Client: Which surface does this minibinder cover? The target is a type II toxin-antitoxin RelE/ParE family toxin from Treponema, or possibly one domain of it.

Target sequence: MAYKVILSPEAINDIQNIYDYIAYEKQSVINAEAQLSRLQKEITQLDTLPNAFRLYPKEPWHSRGLRYFPIDNYLIFYTVDENNQTVNVLRVIGGQMDLSQIWK

Starting binder: DEEDKLYWAIVKILSKIYAILEEIEANKDKDQKLVDKLAKKAMKLFKKLEPLLKKVDKENRKGTFKDVRRIAKALIKAVKNEDDKKFFREFANQ

Folding the sequences together gives this model.
């Protein structure tokens, strides 16, 4: 029943950069840990409801099945591989970023 | 934005239904009275879900209903009451 949730190297790096910014630039390890915990919780939820969130509207990503959802100030981008029952989390991006530059 | 709020509302309700399914599966051979109560709770959540699903645009309905069907089918297998199975079958056949 459950899908296996896999984080890409890029998504892992995105999450680490988020943690480092909050922990060290903003000097709040407590807030960094809280943000990481919330990201992990919502990403893990994809194991049961991988198809519930909408497709990214821009081609070729829409046709490729790129899905996304917001949490706090971030967007989680992922794809679902039904054949292998996996969810591939591709990026975790600040919601203020220009998505057209990321998904060219 | 308003579209993000719709999908989050759907996911929150589905997550609650899934948690109820797990609780039903854990208790189905132990406490039929609890299972019946949990099934009614899941039905109320499906009723709340239905109008939200109608708001999902056509491109995204196919994916969203995939998860709905999967959970409904598991509920049919987990409950014993035939009226409850009949209710969930409506969502399993979407």
């Amino acid at each position: 029943m459950a899908y296996k949730v896999i984080l890409s190297p890029e998504a892992i790096n995105d999450i680490q950069n988020i943690y480092d910014y909050i922990a060290y630039e903003k000097q709040s390890v407590i807030n960094a840990e809280a943000q990481l915990s919330r990201l992990q919780k919502e990403i893990t939820q994809l194991d049961t409801l991988p198809n519930a969130f909408r497709l990214y509207p821009k081609e070729p990503w829409h046709s490729r099945g790129l899905r996304y959802f917001p949490i706090d100030n971030y967007l989680i981008f992922y794809t679902v591989d039904e054949n292998n029952q996996t969810v591939n989390v591709l990026r975790v991006i600040g919601g203020q970023m220009d998505l057209s530059q990321i998904w060219k | 934005d308003e579209e993000d709020k719709l999908y989050w509302a759907i996911v929150k309700i589905l997550s609650k239904i899934y948690a109820i399914l797990e609780e039903i599966e854990a208790n189905k051979d132990k406490d039929q009275k609890l299972v019946d109560k949990l099934a009614k709770k899941a039905m109320k959540l499906f009723k709340k879900l239905e109008p939200l699903l109608k708001k999902v645009d056509k491109e995204n309905r196919k994916g969203t209903f995939k998860d709905v069907r999967r959970i409904a089918k598991a509920l049919i297998k987990a409950v014993k009451n035939e009226d409850d199975k009949k209710f969930f079958r409506e969502f399993a056949n979407q």

Consultant: The binder's first and third helices lie across the target's loop from Leu49 to Leu55, reaching a neighbouring helix, Phe69 and Pro70 on a strand, and the N-terminus. All structures and binding effects here are model predictions, so experiments might show something different.

Client: The first round mutates the binder with E3Q and R70H. What happens?

Consultant: The pair comes out behind the starting design in the prediction. Binder Glu3 forms a salt bridge with target Arg54, and binder Arg70 hydrogen-bonds to the backbone of target Thr48. Glutamine lacks the charge and histidine the reach, so either could be responsible. The mutant has no reliable placement to inspect.

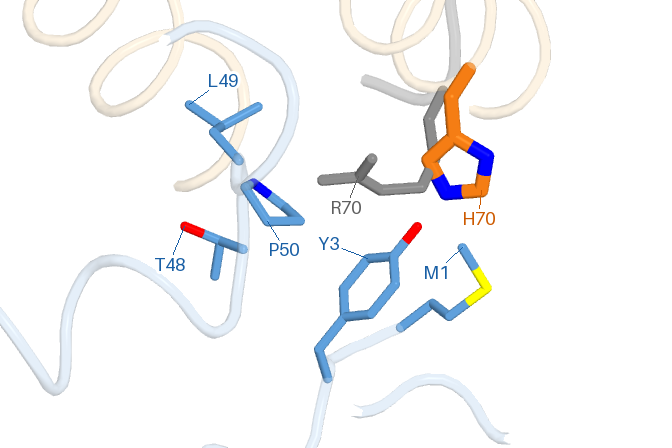
R70H near target Thr48 and Leu49, with the old side chain gray, the new one orange and target residues blue. Each close-up shows one of several predicted models, with close polar atoms joined by dashes; only those that persist from model to model count as bonds in the text.

Client: What about E3D alone?

Consultant: It is predicted to be tolerated, with no real gain, so the start remains the running best. The shorter aspartate gives up packing against target Arg54 but keeps the salt bridge, suggesting that charge matters more than length here. Binder Ser15 also picks up a hydrogen bond to target Gln45.

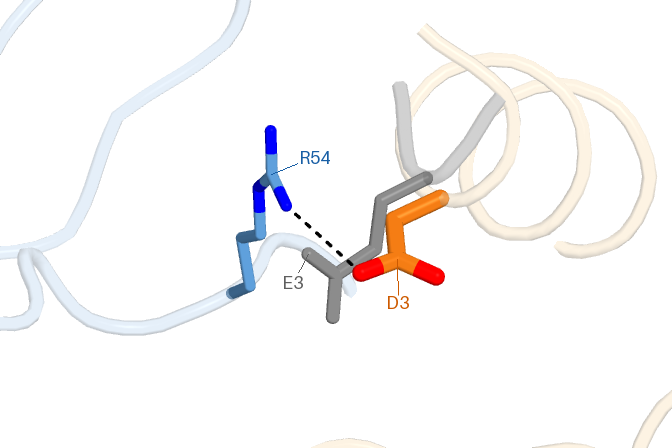
E3D beside target Arg54.

Client: And D4L with S15L, both in the first helix?

Consultant: That design is a poorer predicted binder, and its docking is uncertain. Binder Asp4 pairs with target Arg54 and rests against Pro70, while binder Ser15 only grazes target Gln45 and Leu49. Losing the acid is a plausible cause, though the two leucines cannot be judged separately.

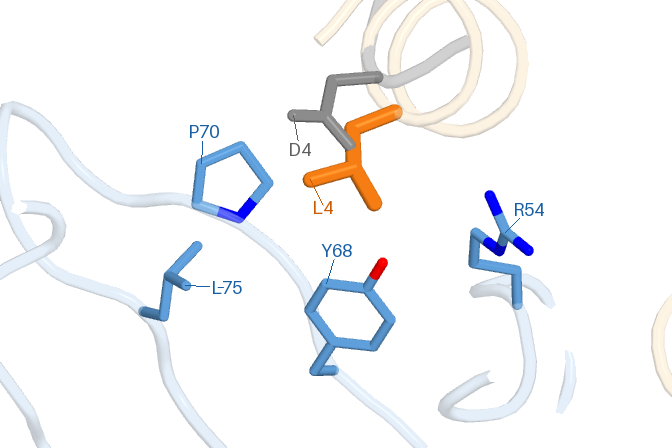
D4L among target Arg54, Tyr68, Pro70 and Leu75.

Client: How does D4E do?

Consultant: It underperforms in silico, with no dependable binding arrangement. Glutamate keeps the charge but adds a carbon, so I infer that the fit between target Arg54 and Pro70 depends on aspartate's short reach.

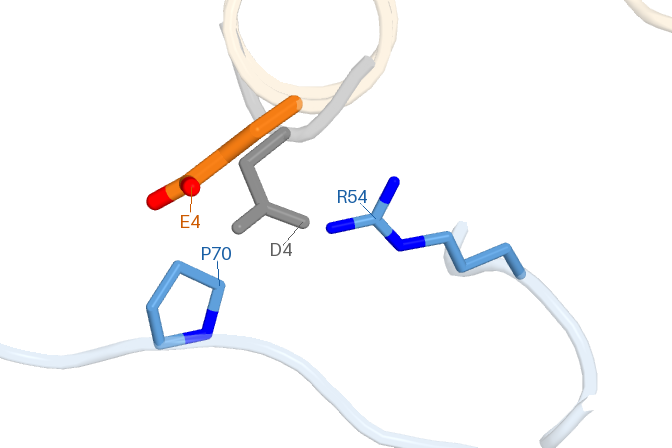
D4E with target Arg54 and Pro70.

Client: What does E59T do in the third helix?

Consultant: It is about neutral in the prediction and is not kept. Binder Glu59 both hydrogen-bonds to and packs against target His62. Threonine retains only the packing, so that hydrogen bond appears dispensable.

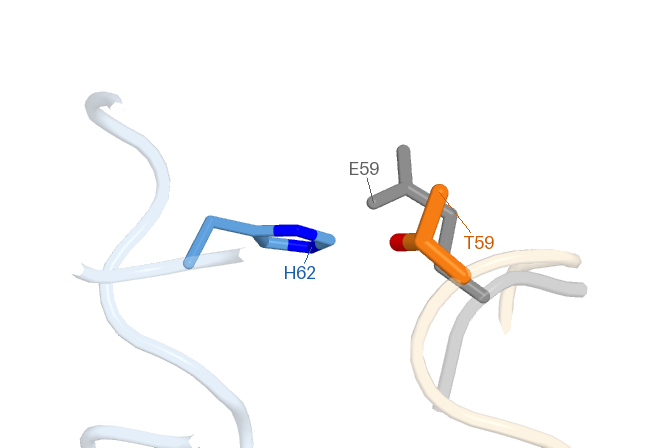
E59T next to target His62.

Client: Next comes W8I with T64H.

Consultant: Together they are predicted to destabilize the complex, leaving its geometry unresolved. Binder Trp8 lies against target Glu42, Phe53, Phe69 and Pro70, and hydrogen-bonds to the Pro70 backbone. Isoleucine offers neither the broad ring nor its hydrogen-bond donor. That may explain the loss, but binder Thr64, whose backbone bonds to that of target Asn51, changes too.

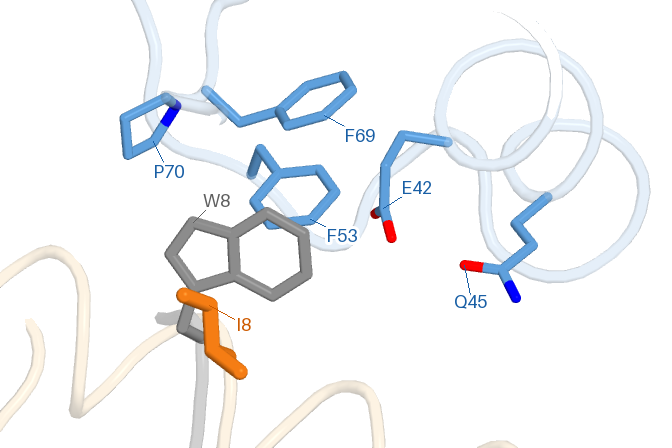
W8I facing target Glu42, Gln45, Phe53, Phe69 and Pro70.

Client: How about E25R and N60L?

Consultant: This combination is predicted to be damaging, and the model cannot place it with confidence. Binder Glu25 has no lasting contact with the target, whereas binder Asn60 packs against target Arg54 and hydrogen-bonds to the Leu55 backbone. A leucine side chain cannot make that bond, so N60L is the likelier culprit.

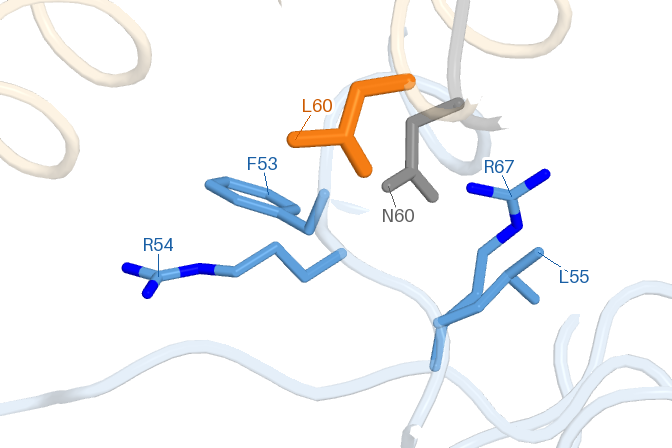
N60L near target Phe53, Arg54, Leu55 and Arg67.

Client: What comes of Y18L with I71V?

Consultant: The result is a better predicted binder and becomes the running best. Binder Tyr18 lies against target Met1 and Thr48, while its leucine replacement packs on Leu49. Binder position 71 just brushes that same leucine before and after. A snugger hydrophobic fit around target Leu49 may be the reason, though neither mutation can take sole credit.

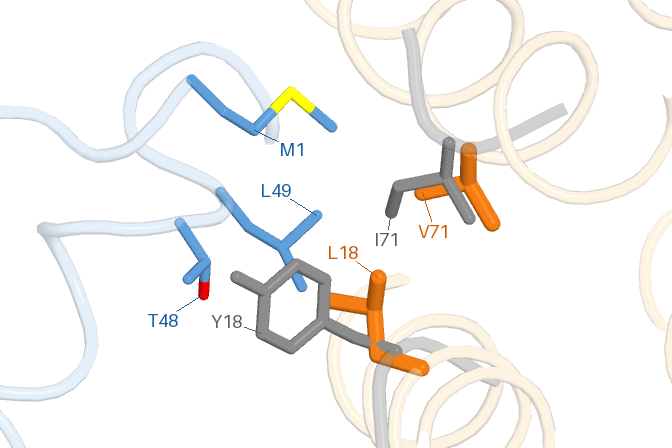
Y18L and I71V around target Met1, Thr48 and Leu49.

Client: With those carried forward, what do L14Y and K66Q do?

Consultant: They come out far behind in the prediction, with no trustworthy structure of the complex. Binder Leu14 nestles against target Leu49, where a tyrosine could be too bulky. Glutamine also removes the charge behind binder Lys66's salt bridge to target Glu82, and the two effects cannot be separated.

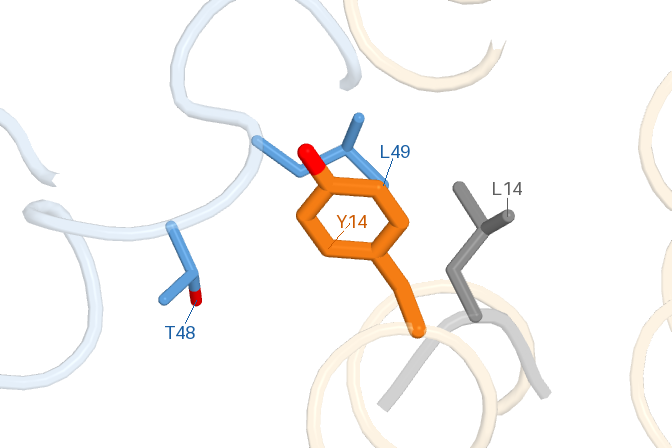
L14Y beside target Thr48 and Leu49.

Client: And D1F together with L18E?

Consultant: That is a much poorer predicted binder, with no settled position on the target. Binder Asp1, in the loop before the first helix, forms a salt bridge with target Arg54 that phenylalanine cannot make. Glutamate at binder position 18 puts a charge where leucine covers hydrophobic target Leu49. Either mismatch could be costly.

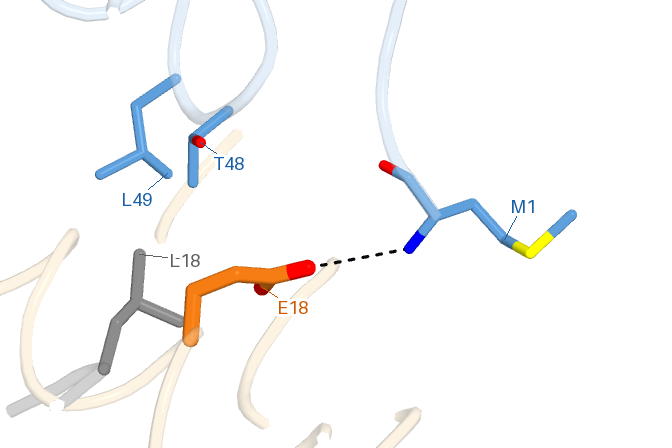
L18E near target Met1, Thr48 and Leu49.

Client: What about the single mutation Y7R?

Consultant: It is predicted to destabilize the complex severely. Binder Tyr7 packs against target Phe53 and Arg54. The mutant's contacts are too uncertain to read, but arginine removes the aromatic ring and would bring a positive charge close to another, which probably suits this spot badly.

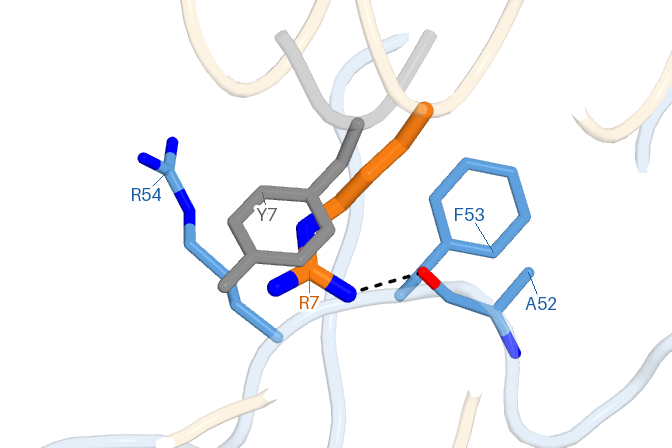
Y7R with target Ala52, Phe53 and Arg54.

Client: How do S15F and N60V fare?

Consultant: They underperform by a wide margin in silico and yield no convincing docking. Phenylalanine adds a large ring where binder Ser15 scarcely reaches target Leu49. Valine, like leucine earlier, cannot reproduce binder Asn60's side-chain bond to the target Leu55 backbone. That hints at a need for asparagine, but both replacements come with a second mutation.

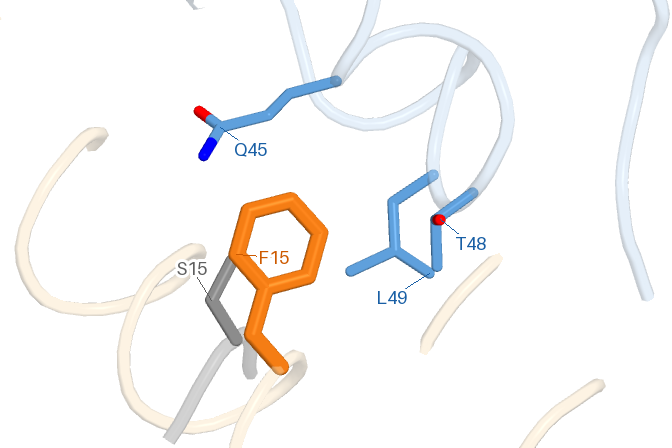
S15F near target Gln45, Thr48 and Leu49.

Client: Now D4L returns, this time with Y7F.

Consultant: The pair is predicted to be highly damaging, and how it would sit is unclear. The binder again loses Asp4's salt bridge to target Arg54. Phenylalanine keeps the ring that meets target Phe53 and Arg54 and drops only the hydroxyl, so this round cannot show whether Y7F is harmful alone.

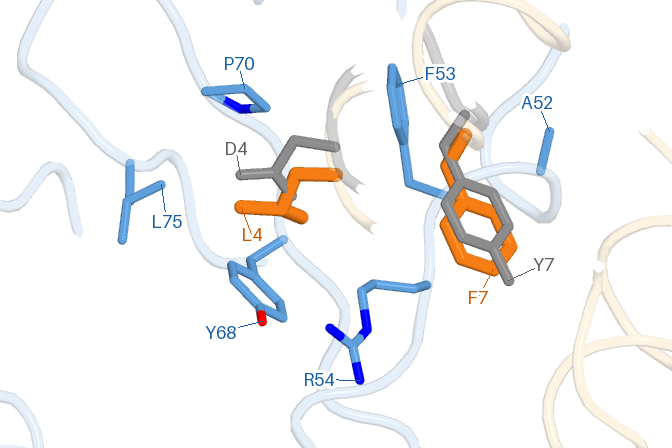
Y7F and D4L among target Ala52, Phe53, Arg54, Tyr68, Pro70 and Leu75.

Client: And Y7W by itself?

Consultant: It falls far behind in the prediction, without a credible bound arrangement. Being aromatic is evidently not enough at binder position 7. Perhaps the space along target Phe53 and Arg54 fits tyrosine closely and cannot take the larger double ring.

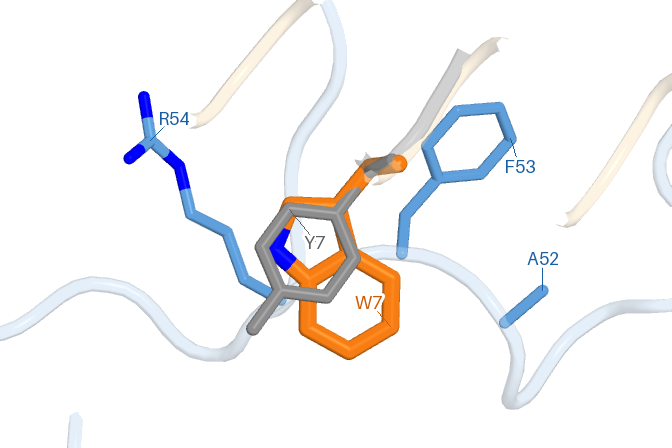
Y7W against target Ala52, Phe53 and Arg54.

Client: What does L18I change?

Consultant: It is predicted to be tolerated, finishing about level, and the running best keeps its leucine. Isoleucine packs against target Leu49 just as leucine does, suggesting that either medium-sized aliphatic side chain serves.

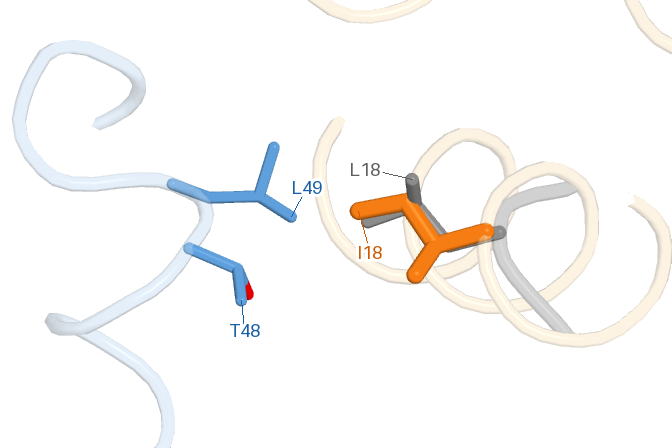
L18I beside target Thr48 and Leu49.

Client: How about L18Q with E59D?

Consultant: This design is a poorer predicted binder, and its placement is doubtful. Glutamine makes the contact with target Leu49 polar, while aspartate shortens the side chain reaching target His62. Since threonine is tolerated at binder position 59, I suspect L18Q more, though aspartate may behave differently.

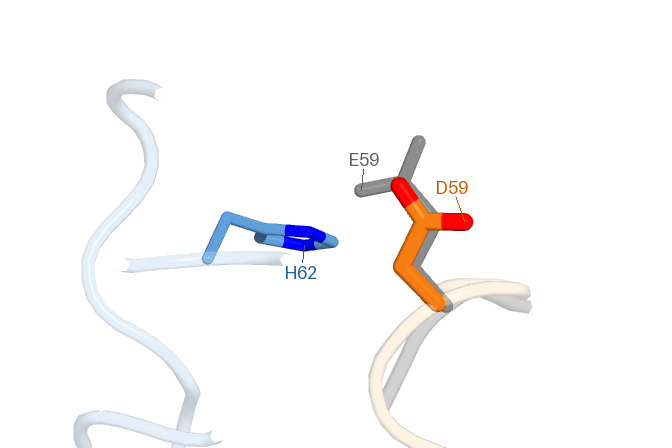
E59D next to target His62.

Client: What happens with T64I?

Consultant: It strongly outperforms the running best in silico and takes its place. The backbone hydrogen bond to target Asn51 survives. In the preceding design, binder Thr64 also bonds to the backbone of target Ala52, whereas isoleucine packs against that alanine, so hydrophobic cover seems to suit this spot better. Elsewhere, binder Glu59 gains packing on target Leu55, and binder Lys66 loses its salt bridge to target Glu82, which therefore looks inessential.

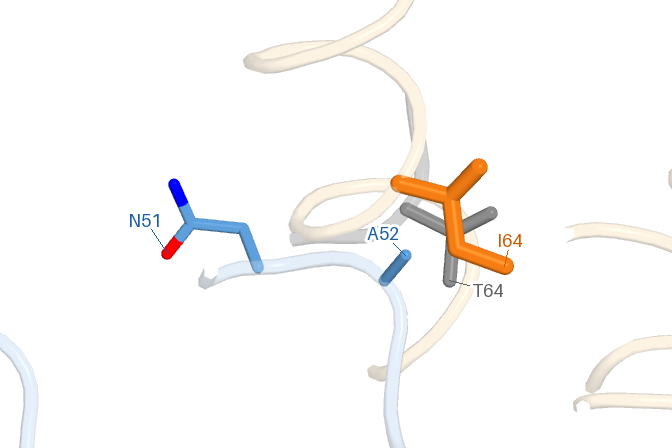
T64I with target Asn51 and Ala52.

Client: On top of that, what do S15R and V68I do?

Consultant: They are predicted to stabilize the complex greatly, and both join the running best. Where serine hardly meets target Leu49, binder Arg15 forms a salt bridge with target Glu42 and both hydrogen-bonds to and packs against Gln45. Its length and charge plausibly suit that polar helix face. Binder position 68 makes no persistent target contact with either residue, although V68I could contribute from within the binder.

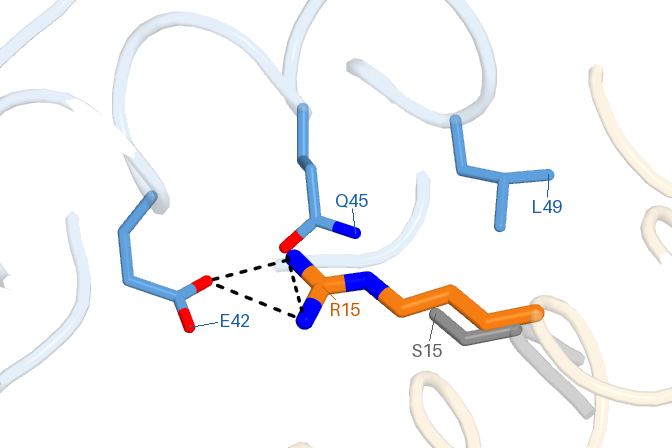
S15R with target Glu42, Gln45 and Leu49.

Client: And V35A with A74R?

Consultant: They make little predicted difference and are not kept. Binder position 35, in the second helix, stays out of the interface. Binder Arg74 only skims target Met1, where alanine has no steady contact, and binder Leu18 loses its packing on target Leu49. The contacts don't explain why that loss costs so little.

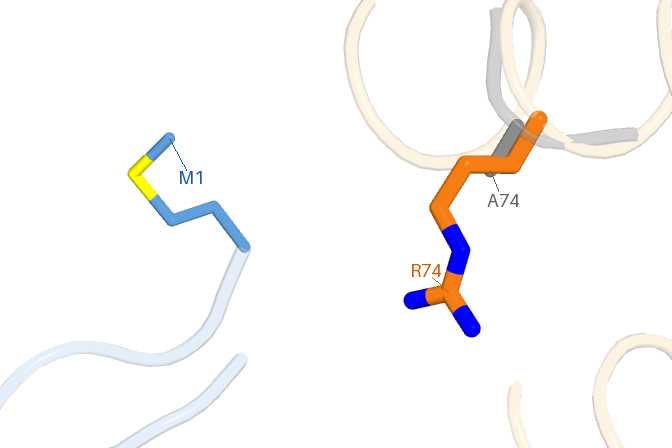
A74R near target Met1.

Client: Which design is best overall?

Consultant: The one carrying Y18L, I71V, T64I, S15R and V68I. It is a far better predicted binder than the start, and its interface is modelled with confidence.

Final binder: DEEDKLYWAIVKILRKILAILEEIEANKDKDQKLVDKLAKKAMKLFKKLEPLLKKVDKENRKGIFKDIRRVAKALIKAVKNEDDKKFFREFANQ

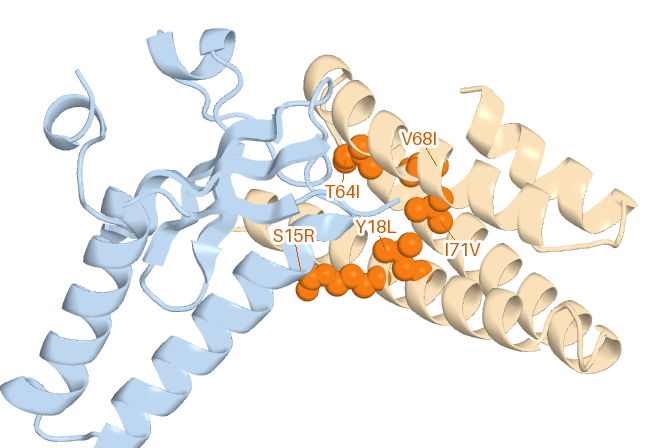
The whole final complex, with the target pale blue, the binder pale orange and side chains that differ from the start as orange spheres.

Client: So what does this target want from a binder?

Consultant: The predictions favor acids around target Arg54, at binder positions 1, 3 and 4. Position 3 accepts either acid, while position 4 prefers aspartate. They also favor Tyr7 against target Phe53 and Arg54. Binder Trp8 spans target Phe53, Phe69 and Pro70, though its importance is inferred from contacts and a paired mutation.

Around target Leu49, the favored designs have leucine at binder position 14 and leucine or isoleucine at 18. The large predicted gains come with binder Ile64 over target Ala52 and, alongside V68I, with binder Arg15 reaching target Glu42 and Gln45. Binder Asn60, Asp67 and Arg70 hydrogen-bond to the target backbone in and beside the central loop, and look worth keeping.

The predictions argue most directly against arginine or tryptophan at binder position 7 and glutamate at 4. With less certainty, since the evidence comes from pairs, they disfavor removing the acids near target Arg54, placing polar residues at binder position 18, enlarging Leu14, or putting hydrophobic residues in place of Asn60.